The target is a DUF3907 family protein from Scopulibacillus, and the binder is a 92-residue helical minibinder.

Target sequence: MDTPHDKRVDGVKRILQHVSSVLENYLEETTVSMLIEEKNDVEKKDYQAVLSSIRRLSVHVEDSIDLCDRLSRSAYLSEAAKNKAFKKLYVHCVEAFYNPKNDAWKENSRASYSNKMGIEFNRPVGGSLIELMKTISPDFDKLREELEIYEHQF
Starting binder, the first reference: MEELRREIARTARFAEKAKSEEEYMKNYAKLVSLVKELVEKLAAEVKAGGGKDEKKVEIFRKANELYRAMQKAKGKNFKKHKKELYKILIYV

All the binding results on this page come from computation; nobody has measured them at the bench.

The first step is R10K + Y86W. In the reference, the binder's R10 lies on helix 1, where it packs against the target's E145 and forms a salt bridge with it. Y86, on helix 4, packs on the target's I149. What R10K + Y86W produces, where the target is concerned, is much weaker predicted binding, so the reference stays. The model can't place either new side chain with confidence, which leaves no contacts to read. Lysine keeps the positive charge at 10, so charge alone doesn't explain the drop; tryptophan's extra bulk at 86 may be part of it.

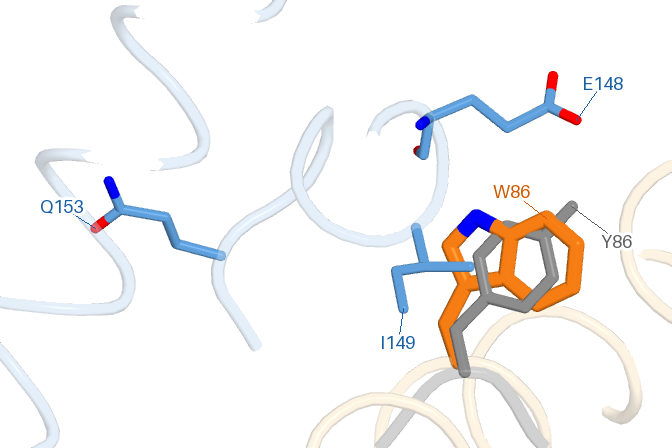
Close-up of Y86W, with the old side chain in gray, the new one in orange and the target's E148, I149 and Q153 in blue. Dashes in these pictures mark polar contacts in a single prediction; only those that persist from model to model count as bonds in the text.

Next comes K19D + E23V. The binder's K19 sits in a loop and only grazes the target's R110, while E23 on helix 2 hydrogen-bonds to the target's Y113. If the binder is edited by K19D + E23V, it is predicted to bind the target just as strongly. The reference is kept. D19 still only grazes R110, V23 has just a slight touch on Y113, and the binder's Y91 loses its contacts with the target's E79. Valine can't replace glutamate's hydrogen bond, so that bond probably contributes little here, though the paired swap leaves some doubt.

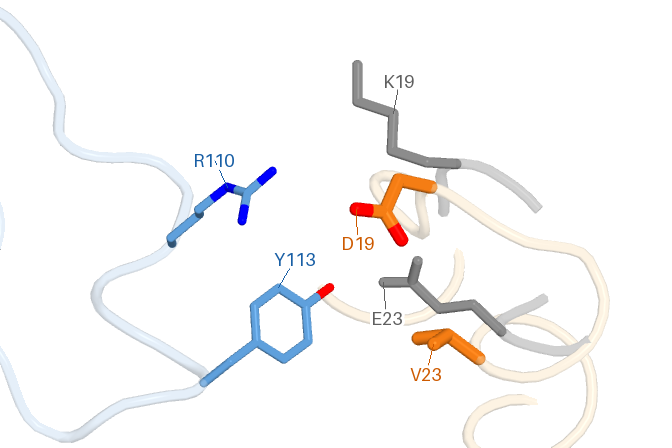
Close-up of E23V and K19D beside the target's R110 and Y113.

This step is R10Y + R13Q, two neighbors on helix 1. R10 has its salt bridge with the target's E145. R13 has one with the target's E148, and also packs on E148 and on R144, whose like charge is close by. It is through R10Y + R13Q that the binder is modified, and its predicted affinity for the target falls sharply. The reference doesn't change. Neither new residue gets a reliable position. Both swaps remove a positive charge facing acidic residues, which is a likely reason for the loss, but the step can't divide the blame.

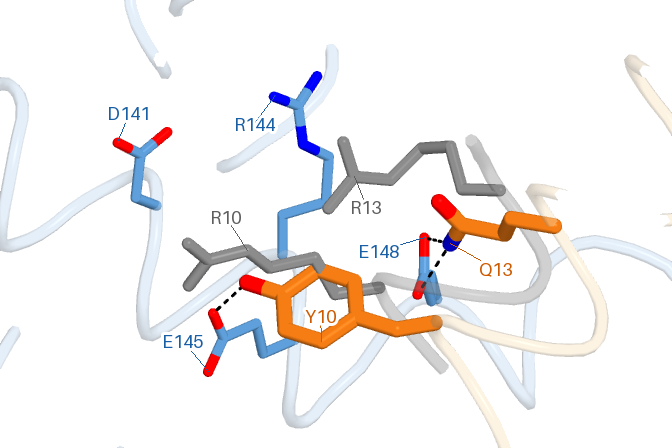
Close-up of R13Q and R10Y with the target's D141, R144, E145 and E148.

The step after that is E2A + R6Y, also on helix 1. E2 has no steady contact with the target. R6 packs on the target's E145 and forms a salt bridge with E146. Carrying E2A + R6Y, the modelled complex with the target appears less stable than the reference, which remains in place. Y6 packs on E145 and E146 and hydrogen-bonds to E146, but the binder's R5, R10 and R13 each lose some packing. Tyrosine can hydrogen-bond to an acid, yet it brings no positive charge to pair with it, and that may be the cost.

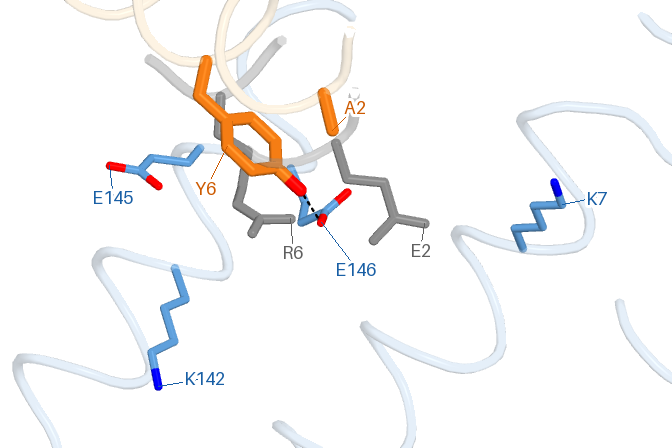
Close-up of R6Y and E2A with the target's K7, K142, E145 and E146.

K55R + Y86F follows. K55, on helix 3, has no steady contact with the target, and Y86 packs on the target's I149. What K55R + Y86F produces, where the target is concerned, is tighter predicted binding, and this design becomes the new reference. R55 forms a salt bridge with the target's E79, and F86 keeps the packing on I149. The binder's F14 now packs on the target's Y113, and Y91 trades its contacts with E79 for a hydrogen bond to N83. The new pairing of opposite charges at R55 is a plausible source of the gain, but the two swaps aren't separated.

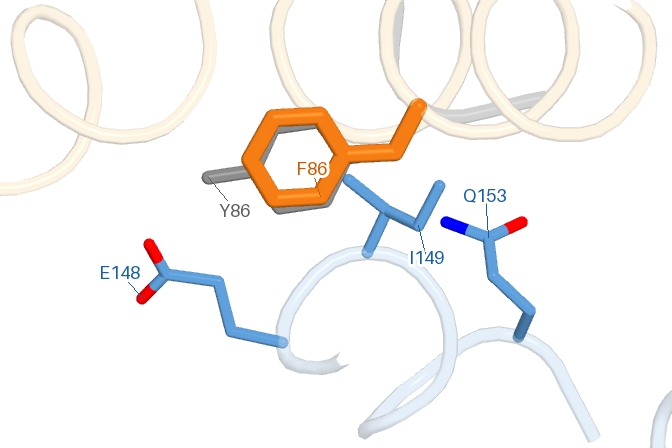
Close-up of Y86F with the target's E148, I149 and Q153.

Now R13L + F14K. In the new reference, R13 still has its salt bridge with the target's E148, and F14 packs on the target's Y113. If the binder is edited by R13L + F14K, it is predicted to bind the target far less strongly, and the reference is unchanged. L13 packs on the target's R144 but has no salt bridge, K14 hardly meets Y113, and the binder's A9 loses its packing on E148. Leucine has no charge to offer E148, which probably matters, although F14K may add to the damage.

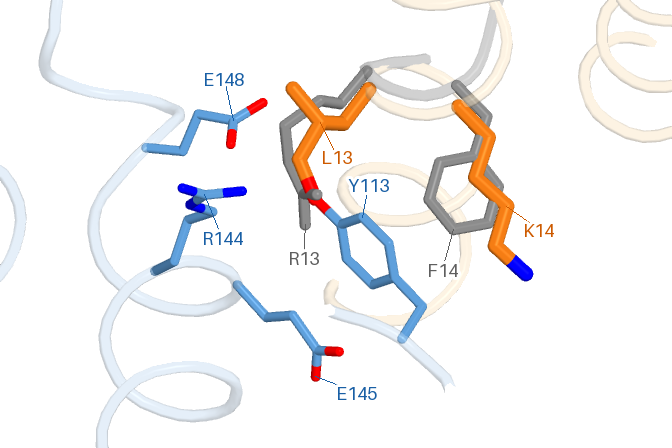
Close-up of R13L and F14K with the target's Y113, R144, E145 and E148.

F14N + Y91P is the next step. F14 packs on the target's Y113, and Y91, near the end of helix 4, hydrogen-bonds to the target's N83. It is through F14N + Y91P that the binder is modified, and its predicted affinity for the target falls. The reference holds. N14 has no steady contact, and P91 packs on the target's P4. The binder's K17 and K82 gain salt bridges with the target's E107 and E151, while R5 loses its salt bridge with E146. Proline fits poorly within a helix, so Y91P may disturb this stretch.

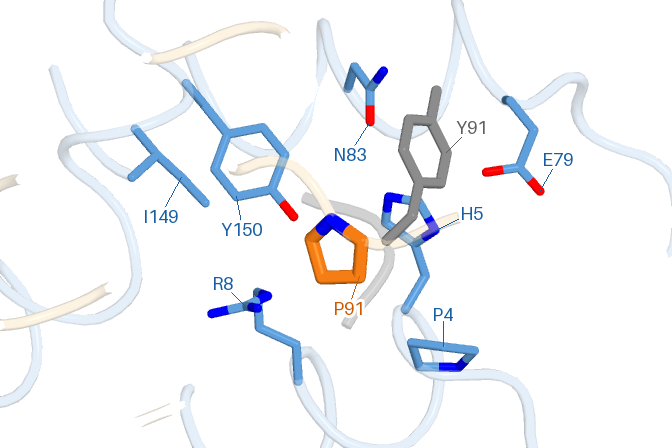
Close-up of Y91P with the target's P4, R8, N83, I149 and Y150 among the residues drawn.

The step here is F14W + V92M. F14 packs on the target's Y113, and V92, in the tail, only skims the target's P4 and R8. Carrying F14W + V92M, the complex with the target is predicted to be as stable as the reference, which isn't replaced. W14 packs on the target's S112 instead of Y113, and M92 still only skims P4. The binder's R55 loses its salt bridge with E79. One large aromatic replaces another at 14, which may be why so little changes.

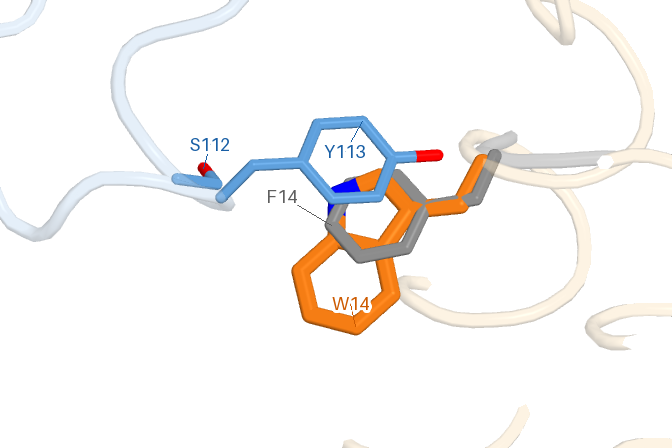
Close-up of F14W with the target's S112 and Y113.

R10H + L89I comes next. R10 keeps its salt bridge with the target's E145, and L89 on helix 4 packs on the target's I149. What R10H + L89I produces, where the target is concerned, is much weaker predicted binding, so the reference stands. Again the model gives no trustworthy placement for the new side chains. Histidine is mostly uncharged at neutral pH, so it is probably a poorer partner for E145, but L89I could share the blame.

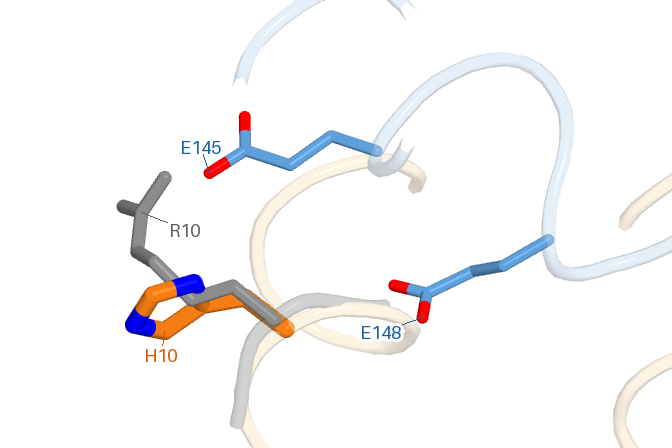
Close-up of R10H with the target's E145 and E148.

The next step is I90F + Y91I on helix 4. I90 packs on the target's I149, Y150 and Q153, and its backbone hydrogen-bonds to the target's R8. Y91 hydrogen-bonds to the target's N83. If the binder is edited by I90F + Y91I, it is predicted to bind the target far less strongly. The reference carries on. The new contacts can't be read with confidence. An isoleucine side chain can't hydrogen-bond to N83, which may be one part of the loss.

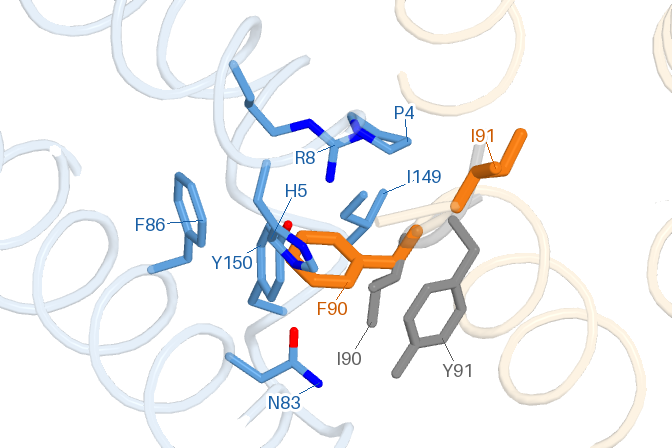
Close-up of I90F and Y91I, laid onto the earlier design's pose, with the target's P4, R8, N83, I149 and Y150 among the residues drawn.

R10E + Y91E puts an acid at both positions. R10 pairs with the target's E145, and Y91 with N83. It is through R10E + Y91E that the binder is modified, and its predicted affinity for the target falls steeply; the reference is retained. E10 has only a faint touch on the target's E148, and E91 has no steady contact. The binder's R5 and R55 also lose their salt bridges with E146 and E79. A negative charge at 10 faces other negative charges, so repulsion is a likely reason.

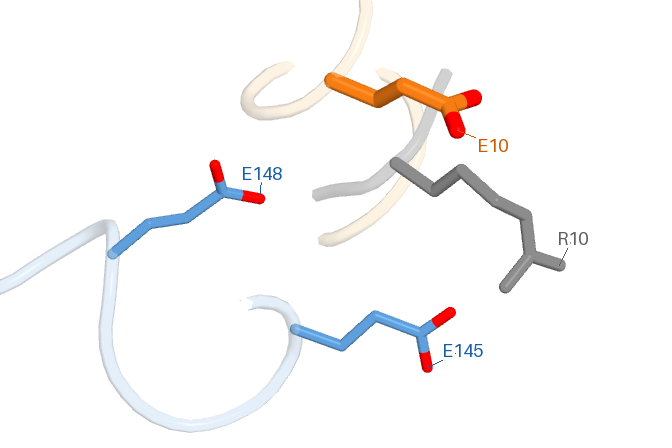
Close-up of R10E with the target's E145 and E148.

This step, F14N + K19R, brings asparagine back to position 14 with a different partner. F14 packs on the target's Y113, and K19 has no steady contact. Carrying F14N + K19R, the modelled complex with the target appears more stable than the reference, and it takes over as the new one. N14 hydrogen-bonds to the target's S112, packs on Y113 and makes a backbone hydrogen bond to it. R19 packs on the target's R110 despite the like charge, and the binder's R13 gains a salt bridge with E107. Asparagine's polar side chain suits S112, which may help, though K19R isn't ruled out as the source.

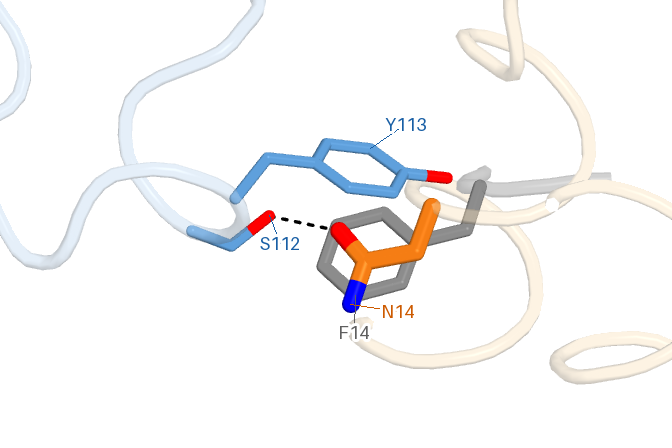
Close-up of F14N with the target's S112 and Y113.

Then R6N + I90M. R6 packs on the target's K142 and E145. I90 packs on the target's I149, Y150, Q153 and F154, with its backbone hydrogen-bonded to R8. What R6N + I90M produces, where the target is concerned, is much weaker predicted binding, and the reference isn't displaced. N6 packs on E145 and hydrogen-bonds to E146. M90 keeps its packing and adds N83, but loses the backbone bond to R8, and N14 loses its hydrogen bonds. Losing arginine's positive charge beside two acids may contribute, but the contacts don't fully explain so large a drop.

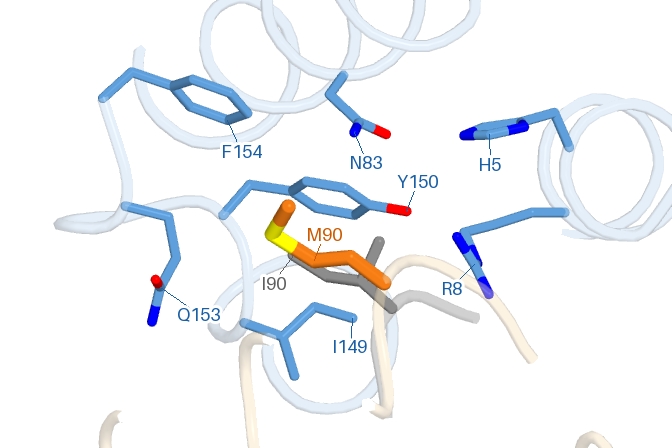
Close-up of I90M with the target's R8, N83, I149, Y150, Q153 and F154 among the residues drawn.

A9V + K17E returns to helix 1. A9 packs on the target's E145. K17 packs on the target's S109, and its backbone hydrogen-bonds to R110. If the binder is edited by A9V + K17E, it is predicted to bind the target less strongly, so the reference stays put. V9 packs on both E145 and E148, and E17 keeps K17's contacts but now sits near the target's E107. Two negative charges close together probably cost something, though A9V can't be cleared.

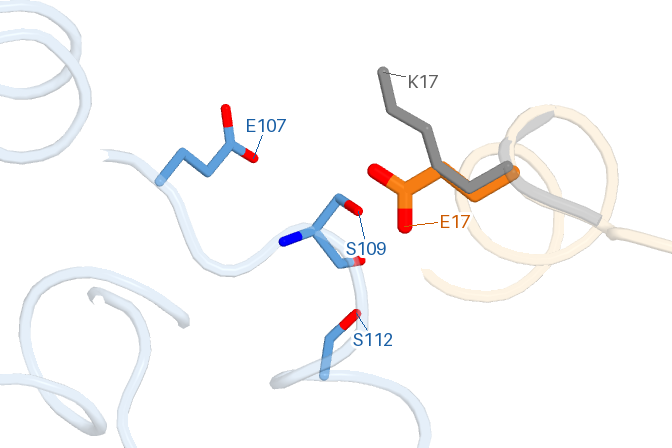
Close-up of K17E with the target's E107, S109 and S112.

The step now is E2K + K87L. E2 lies near the like charge of the target's E146, and K87 on helix 4 only brushes the target's Q153. It is through E2K + K87L that the binder is modified, and its predicted affinity for the target falls a long way; the reference survives. K2 finds no steady contact, and L87 brushes Q153 as before. Elsewhere, R13 loses its salt bridge with E107 and N14 its backbone bond to Y113. Replacing E2 removes a like-charge neighbor, so the result is surprising, and the local contacts don't explain it.

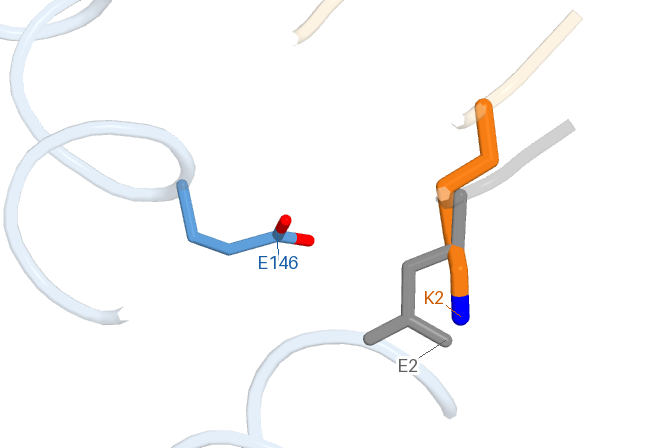
Close-up of E2K with the target's E146.

The best design is therefore the reference set by F14N + K19R, which also carries K55R + Y86F. It is predicted to bind far more strongly than the starting binder.

Final binder: MEELRREIARTARNAEKARSEEEYMKNYAKLVSLVKELVEKLAAEVKAGGGKDERKVEIFRKANELYRAMQKAKGKNFKKHKKELFKILIYV

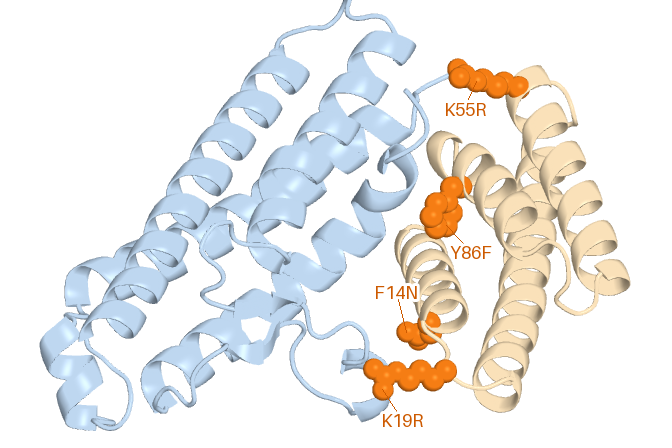
The whole final complex, with the target in pale blue, the binder in pale orange and the side chains that differ from the start as orange spheres.

What the predictions favor for this target is a positively charged helix 1 against its acidic helix. R5, R6, R10 and R13 face E145, E146, E148 and E107, and every step that alters R6, R10 or R13 is predicted to weaken binding. Even lysine at 10 comes out badly, but each of these swaps has a partner, so no single one is proven costly. Acids at 10 and 17 are best avoided. Position 14 tolerates tryptophan and does well as asparagine when paired with K19R, while lysine there appears only in a poor pair.

On helix 4, the target's I149 wants greasy partners: F86, L89 and I90. Phenylalanine at 86 appears in a better design and tryptophan in a worse one. No replacement tried at 89, 90 or 91 helps, though again none is tested alone. Arginine at 55, facing E79, is a reasonable choice to keep. E2 and K87 are best left alone for now, even without a clear reason.